# Designing a minibinder for a RiboL-PSP-HEPN protein

The target is a RiboL-PSP-HEPN domain-containing protein from Vibrionaceae, possibly represented here by just one domain.

Target sequence: MSGQIKQVAEKLIPHMEMLNAHFEESNSRFNSLMGKGHDDLGRVLKCHLIIEYYLNLYLSHQYGISDIDQIRLSFAQKVNLLPKQGNAVVYVKKGIERINKIRNRFGHKLDASICEGELNEIDDVLKVMRPETKDLSPIERIENFTATACTFLIVQPKEIEEIYADAFNLFLAEKTNNNAG

The site is mostly helical. It includes a hydrophobic stretch (I160, I163, Y164, A167, F168, F171), a loop running from I154 to P157, and a patch formed by Y91, M129 and F152.

Starting binder, a three-helix protein of 72 residues: GFIFDPSLEPEERAYARLQALSKILKPLGGDETVIEFFDILLDILDKKYGDSDDPVLKSFRAAIEKLRKELE

Modelled complex:
Amino acid sequence: MSGQIKQVAEKLIPHMEMLNAHFEESNSRFNSLMGKGHDDLGRVLKCHLIIEYYLNLYLSHQYGISDIDQIRLSFAQKVNLLPKQGNAVVYVKKGIERINKIRNRFGHKLDASICEGELNEIDDVLKVMRPETKDLSPIERIENFTATACTFLIVQPKEIEEIYADAFNLFLAEKTNNNAG
Amino acid sequence: GFIFDPSLEPEERAYARLQALSKILKPLGGDETVIEFFDILLDILDKKYGDSDDPVLKSFRAAIEKLRKELE
């Protein structure tokens, strides 16, 4: 299993003491799920479930929701609630959407396979973030993207998230106006 | 297997994101573009939190300055 998912899990929220028991249970379940060898279907489903776990944490923090599971949002609805601009998470959003499309196809067809041509959004991120993955199999690249995406979904303190949002807005405004005059 | 580590400090989370942002921004205009973004972060920190004693914000500033210096 990729060390990046473990590294991302190790970087989560050490100051959130009320979540320690939940994180310990989640860590045990996570390791059990990752410790079994599975075909591409099982590995895609794992990646999708891991991303949704971190989506839930991100959205709960972003919107102050104490029990996001009770709202009954679909994966696609959760992704649509991610910032449209002004946040680094936007960089991985299209790859997350692609994983959802791949997982949905596997949910309808047991003989589905992952095609090289359907990883463009994922590979766009990996060529920058993890260029060493370019020669890996499609499923291995999806797993490496999953670790990368979860890095961007890691909850930051509120003040730091606000600073990022303000900085991205100023940076994007400057880029949009570049060479206009 | 992979272990979820609840002891990860906010400073470590912030540093990891700054490194990731550096990688995203570099293809857009090289090290100069990364420095520009970090300078915007530092300016906002100064304007909004310049008087803060919050150790997390101080660590965040230090991380930005360290990564910025590595690009000079």
């Amino acid at each position: 299993m990729s060390g990046q998912i473990k590294q991302v899990a190790e970087k989560l929220i050490p100051h959130m003491e009320m979540l320690n028991a939940h994180f310990e249970e989640s860590n045990s379940r996570f390791n059990s799920l990752m410790g079994k060898g599975h075909d591409d279907l099982g590995r895609v489903l794992k990646c999708h479930l891991i991303i949704e776990y971190y989506l839930n944490l991100y959205l709960s923090h972003q919107y102050g929701i104490s029990d996001i599971d009770q709202i009954r949002l679909s994966f696609a609805q959760k992704v649509n609630l991610l910032p449209k601009q002004g946040n680094a998470v936007v960089y991985v959003k299209k790859g997350i959407e692609r994983i959802n499309k791949i997982r949905n196809r596997f949910g309808h067809k047991l003989d589905a396979s992952i095609c090289e041509g359907e990883l463009n959004e994922i590979d766009d991120v990996l060529k920058v973030m993890r260029p060493e993955t370019k020669d890996l199999s499609p499923i291995e690249r999806i797993e490496n993207f999953t670790a990368t995406a979860c890095t961007f979904l890691i909850v930051q303190p509120k003040e730091i998230e606000e600073i990022y949002a303000d900085a991205f807005n100023l940076f994007l405004a400057e880029k949009t106006n570049n060479n206009a005059g | 297997g992979f272990i979820f580590d609840p002891s990860l400090e906010p400073e470590e989370r912030a540093y990891a994101r700054l490194q990731a942002l550096s990688k995203i921004l570099k293809p857009l205009g090289g090290d100069e573009t990364v420095i520009e973004f970090f300078d915007i972060l530092l300016d906002i920190l100064d304007k909004k939190y310049g008087d803060s004693d919050d150790p997390v914000l101080k660590s965040f500033r230090a991380a930005i300055e360290k990564l910025r210096k590595e690009l000079e």

The structures are predictions, and every effect on binding is a computed judgment of the modelled interface, not a measurement. Each mutant is made from the best design so far, called the parent, and compared with it.

## R17W and F37Q

Binder R17 hydrogen-bonds to the target backbone at F152 and I154 and forms a salt bridge with E161. Binder F37 rests against target A167, F168 and F171. The double mutation is computed to be unfavorable and is dropped. No reliable pose emerges. Losing either the polar network or the aromatic packing could be responsible.

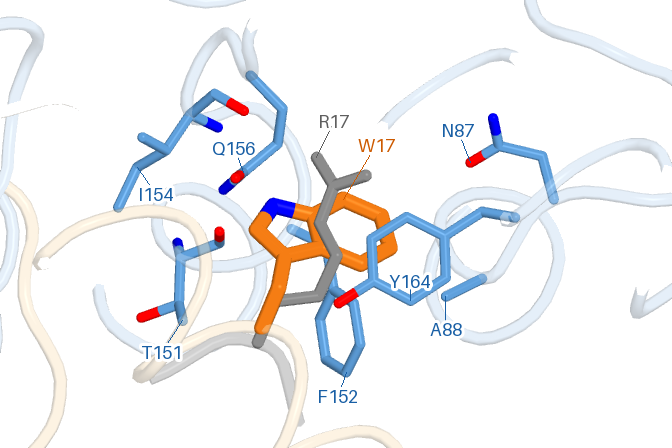
R17W overlaid on the parent's pose, with the old side chain gray, the new one orange, and target residues including F152, I154 and Y164 blue. Throughout, dashed lines are the polar contacts of just the one model drawn; the description keeps to bonds found in a majority of the models.

## D5Q, R13E, A20S and F60L

Binder R13 hydrogen-bonds to the backbone of target V155. Binder A20 touches target F152, binder F60 meets target I160, I163 and Y164, and binder D5 is peripheral. This set is computed to be strongly unfavorable, and the binder cannot be placed with confidence. One possible cause is that glutamate's side chain cannot donate hydrogen bonds as arginine's does.

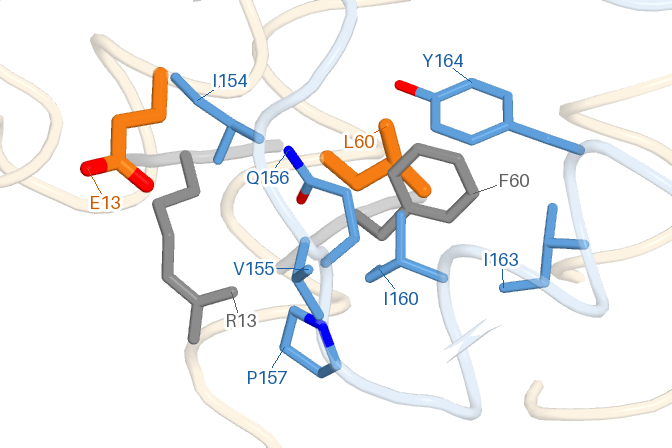
R13E and F60L with target I154 to P157, I160, I163 and Y164.

## R13E, R17I, L57N and F60L

Both binder arginines grip the target loop, while binder F60 and, more faintly, L57 contact target I160 and I163. Replacing all four is computed to be unfavorable. The pose is uncertain, so blaming the lost arginines is only an inference.

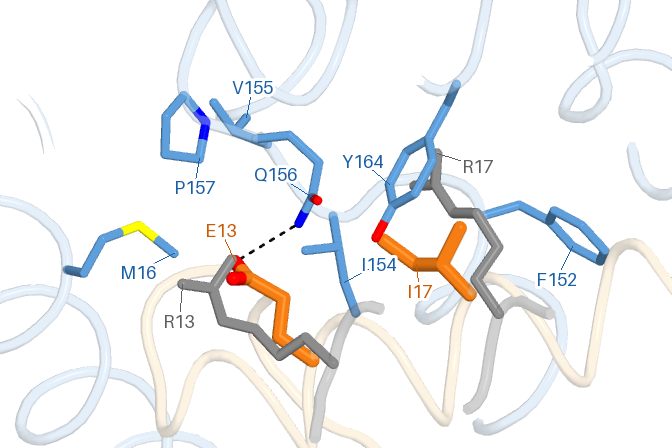
R17I and R13E near target F152, I154 to P157, and Y164.

## F4P

F4, in the binder's N-terminal loop, leans on target Y54. Proline here is computed to be favorable, and this mutant becomes the parent. Binder P4 makes a backbone hydrogen bond to target Y54 and nestles against C150, T151 and I154. Nearby, binder I3 gains target I50 and A147, and binder P6 gains target L57. The compact, rigid ring probably helps the whole loop settle onto the surface.

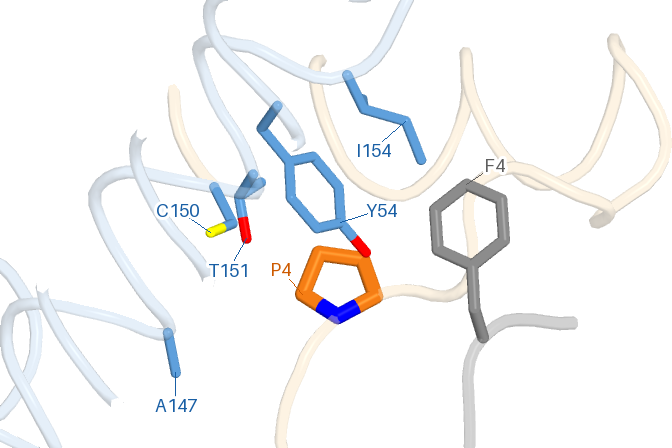
F4P among target Y54, C150, T151 and I154, with the old binder overlaid on the new pose.

## A14I and Y49L

The backbone of binder A14 hydrogen-bonds to target Q156, and binder Y49 lies against target E159 and I163. The pair is computed to be neutral, so the parent stays. Binder I14 reaches target I160, but L49 keeps no stable contact. The gain and loss may cancel.

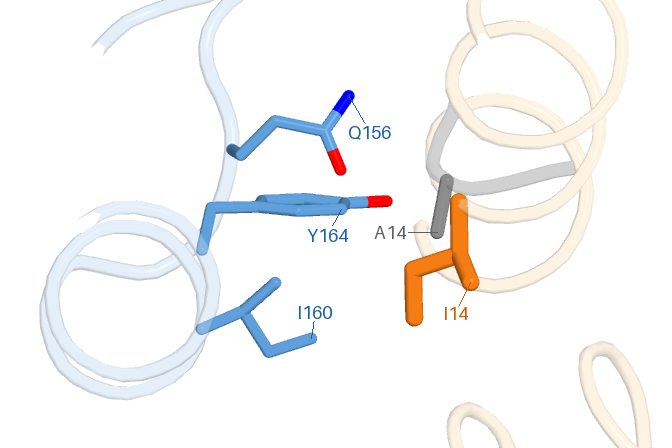
A14I beside target Q156, I160 and Y164.

## I44K

I44, on binder helix 2, touches target I163, D166, A167 and L170. Lysine is computed to be unfavorable and is not kept. It loses target L170, and binder K48 switches its salt bridge from target D166 to E162. A second positive charge one turn from K48 may disturb the local arrangement.

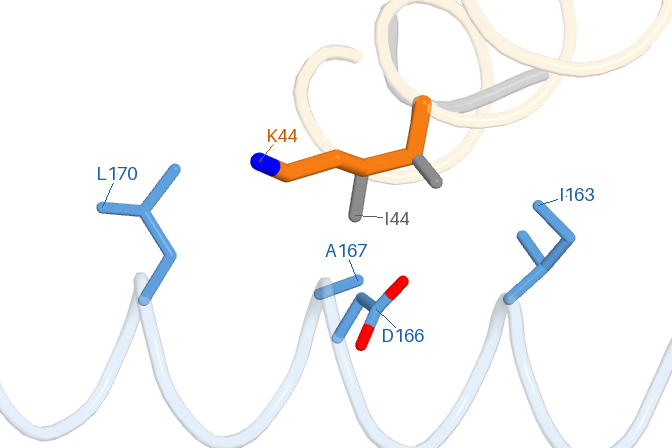
I44K facing target I163, D166, A167 and L170.

## A16L and I44S

Binder A16 grazes target T151, and binder I44 has the contacts just described. Together the mutations are computed to be favorable, and both are carried forward. Binder L16 only brushes target T151 and I154, while binder S44 retains just target I163. Binder K48 gains target I163, and binder Y49 hydrogen-bonds to target E162. Position 44 apparently needs no large hydrophobe, though neither mutation can be credited alone.

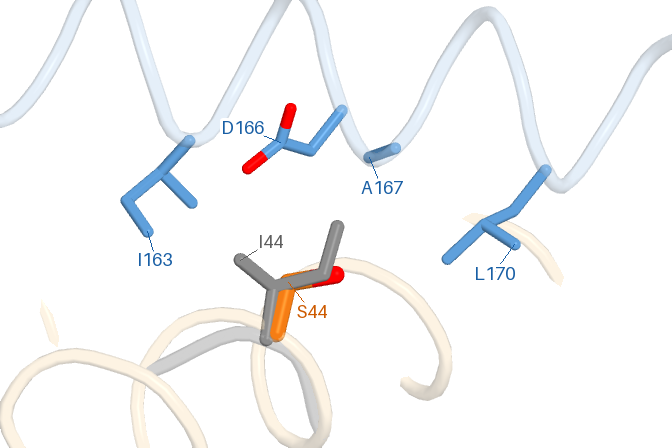
I44S with target I163, D166, A167 and L170, the old binder overlaid on the new pose.

## R13N, Y15L, L25Y and F37M

Binder R13 holds the target loop, binder L25 and F37 share target F171, and binder Y15 has no lasting contact. The combination is computed to be highly unfavorable and gives no dependable pose. Asparagine may be too short to replace arginine, and packing around target F171 may also suffer.

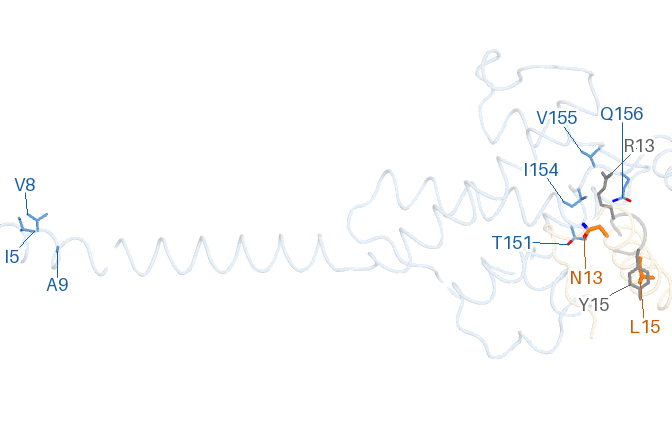
R13N and Y15L with target I5, T151 and I154 to Q156.

## F2N, E12D, K23E and L45R

Binder K23 hydrogen-bonds to the backbone of target M129, and binder L45 touches target I163. Binder F2 and E12 make little or no contact. These changes are computed to be strongly unfavorable. The pose shifts: binder E23 sits against target Y91 and V128, and binder P4 loses its hydrogen bond to target Y54. The charge reversal at 23 or the new charge beside hydrophobic target I163 could drive the shift.

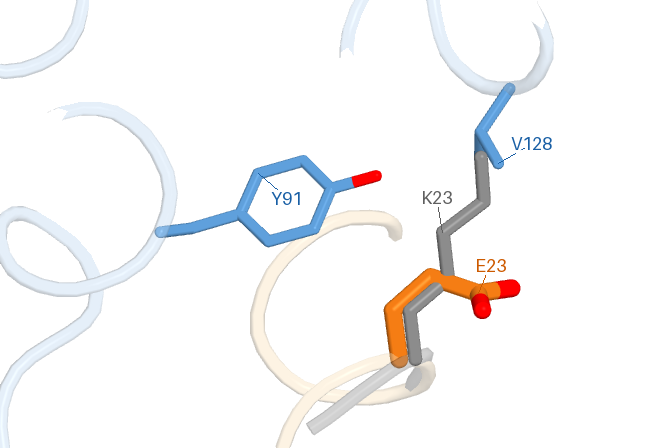
K23E near target Y91 and V128, with the old binder overlaid on the new pose.

## F37I, L41M, Y49F and S59A

Binder F37 and L41 cover the target's hydrophobic stretch, binder Y49 hydrogen-bonds to target E162, and binder S59 has no regular partner. The result is computed to be unfavorable. Binder M41 preserves leucine's contacts, but I37 keeps only target F171, losing A167 and F168. Binder F49 lacks the hydroxyl for the hydrogen bond. Reduced coverage at position 37 is a plausible cause.

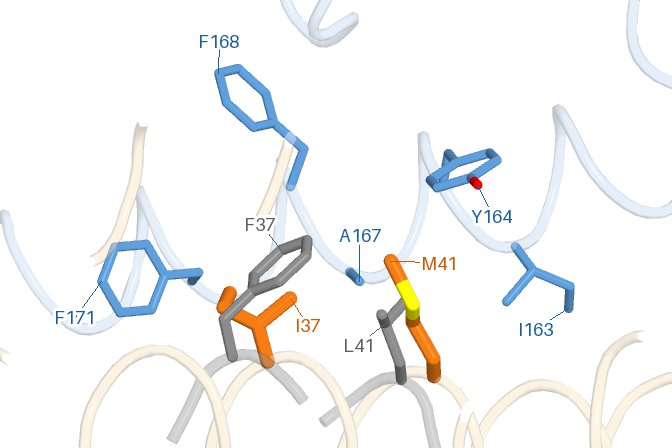
L41M and F37I against target I163, Y164, A167, F168 and F171.

## G1R, I3L, K23M and I24E

Binder G1 skims target N144, and binder I3 contacts target I50, Y54 and A147. Binder K23 meets target M129, and binder I24 meets target Y91 and F152. The mutant is computed to be very unfavorable, with no trustworthy pose. Placing a carboxylate against the aromatic patch is a likely contributor.

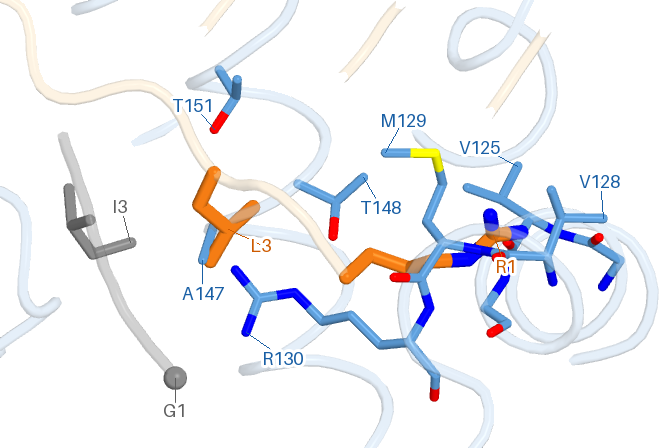
I3L and G1R overlaid on the parent's pose, with target residues including M129, R130, A147 and T151.

## P4R, E12D, L25A and A62S

Binder P4 sits by target Y54 and C150, and binder L25 touches target F171. Binder E12 and A62 lack stable contacts. Changing them together is computed to be strongly unfavorable. The binder's placement is unresolved, perhaps because its loop loses proline's rigidity while position 25 loses hydrophobic bulk.

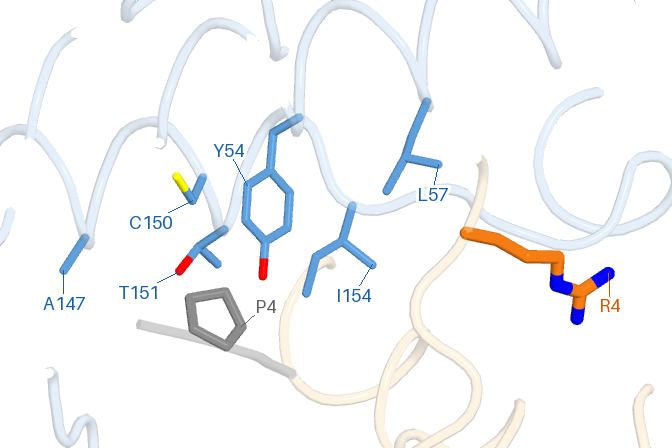
P4R overlaid on the parent's pose, near target Y54, C150, T151 and I154.

## P4L, L21I, F60G and A63W

Binder P4 contacts target Y54 and C150, binder L21 and F60 both meet target Y164, and binder A63 is off the interface. This mutant is computed to be far less favorable than the parent, and no clear pose results. Besides the loss of proline, glycine removes an aromatic contact and may destabilize helix 3.

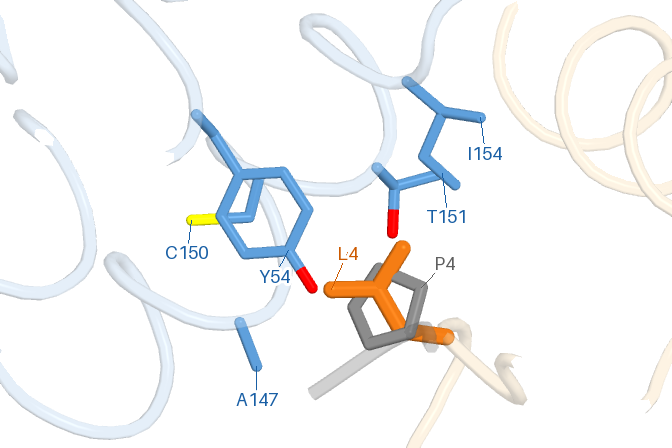
P4L with target Y54, A147, C150, T151 and I154.

## F2N

Binder F2 makes only glancing contact with target R130 and A147. Asparagine is computed to be neutral and is not adopted. It brushes the same residues, suggesting that the aromatic ring contributes little.

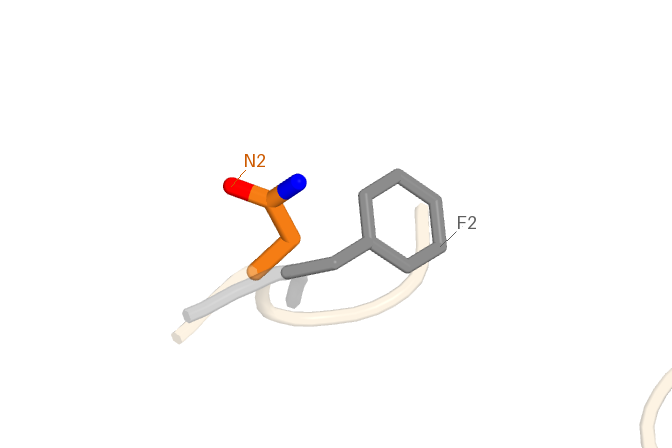
F2N, with the old binder overlaid on the new pose and no target residue near enough to draw.

## F2P, I24V, L25M and I40L

Binder F2 is peripheral, while I24 contacts target Y91 and F152. Binder L25 and I40 share target F171, with I40 also reaching target A167 and L170. The set is computed to make little difference, and the parent stands. Each replacement keeps its predecessor's partners, so these positions seem to tolerate similar hydrophobes.

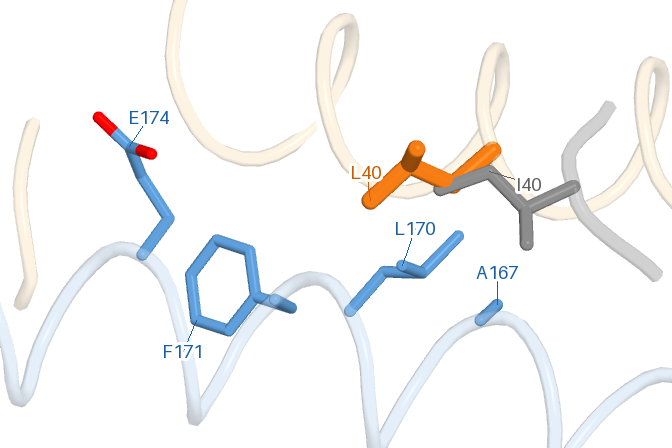
I40L beside target A167, L170, F171 and E174.

## P4L and I24W

Binder P4 fits against target C150, T151 and I154, and binder I24 against target Y91 and F152. The two mutations are computed to be highly unfavorable. Binder L4 keeps the hydrogen bond to target Y54 but loses T151 and I154, and binder I3 lets go of target I50 and Y54. Binder W24 trades target F152 for V125, V128 and M129. Either replacement may be too bulky for the original fit.

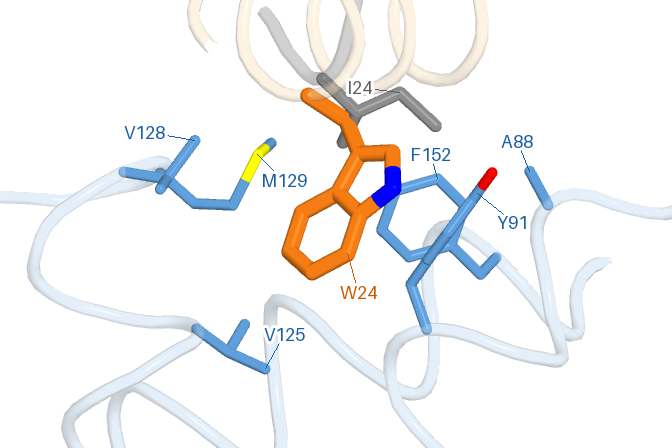
I24W among target Y91, V125, V128, M129 and F152.

## A14I, Y15F, K23P and P27G

On binder helix 1, A14 and K23 hydrogen-bond to target Q156 and M129, respectively. Binder P27 grazes target V128, and binder Y15 has no stable partner. The combination is computed to be favorable and becomes the parent. Binder I14 reaches target I160, binder P23 still touches target M129, and binder F15 and G27 make no lasting contact. Elsewhere, binder G1, L16 and F37 gain target N144, T151 and Y164, respectively. The added packing may help, but A14I with Y49L is neutral, so the credit remains shared.

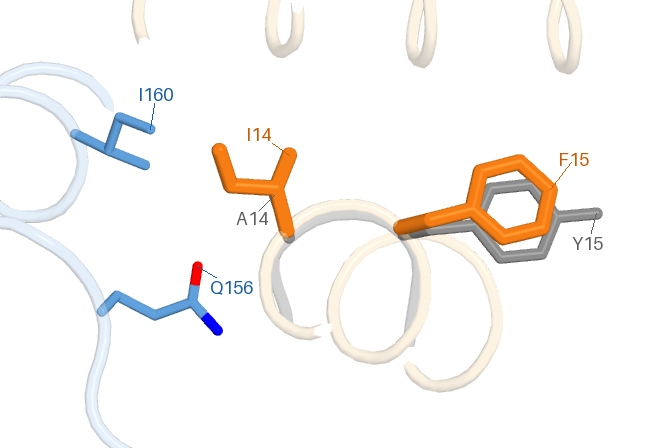
A14I and Y15F near target Q156 and I160, with the old binder overlaid on the new pose.

## G1N

The backbone of binder G1 hydrogen-bonds to target N144. The mutation is computed to be neutral and is left out. Binder N1 loses that bond and only skims target R130, E143, N144 and A147, so the bond probably matters little.

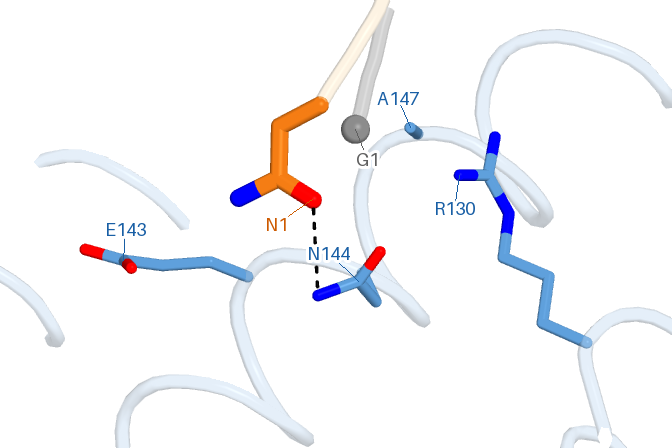
G1N with target R130, E143, N144 and A147.

## The best design

The best design carries F4P, A14I, Y15F, A16L, K23P, P27G and I44S. It is computed to be far more favorable than the start, and its interface is predicted with confidence.

Final sequence: GFIPDPSLEPEERIFLRLQALSPILKGLGGDETVIEFFDILLDSLDKKYGDSDDPVLKSFRAAIEKLRKELE

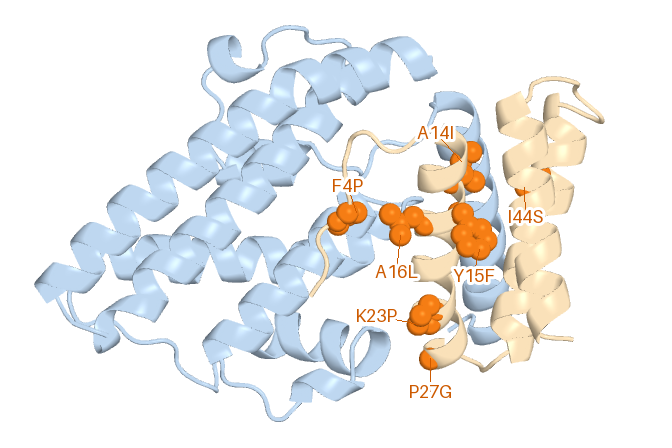
The whole final complex, with the target pale blue, the binder pale orange, and side chains that differ from the start as orange spheres.

## What this target wants from a binder

The predictions favor a broad hydrophobic face, with binder L21, F37, I40, L41, L45 and F60 covering the target helix from I160 to F171. They also favor keeping binder R13 and R17, which hydrogen-bond to the backbone in and beside the target loop. Support for both features comes from modelled contacts and combined mutations, so individual contributions remain uncertain.

The clearest single preference is proline at binder position 4, against target Y54, C150, T151 and I154. Binder position 24 appears to suit a modest branched hydrophobe, isoleucine or valine, next to target Y91 and F152. Isoleucine at binder position 14 adds contact with target I160, serine is acceptable at 44, and positions 1 and 2 tolerate change.

The predictions disfavor lysine at binder position 44. They also disfavor combinations that remove either arginine, replace P4, F37 or F60, put charge or great bulk at 24, or pair an acid at 23 with arginine at 45.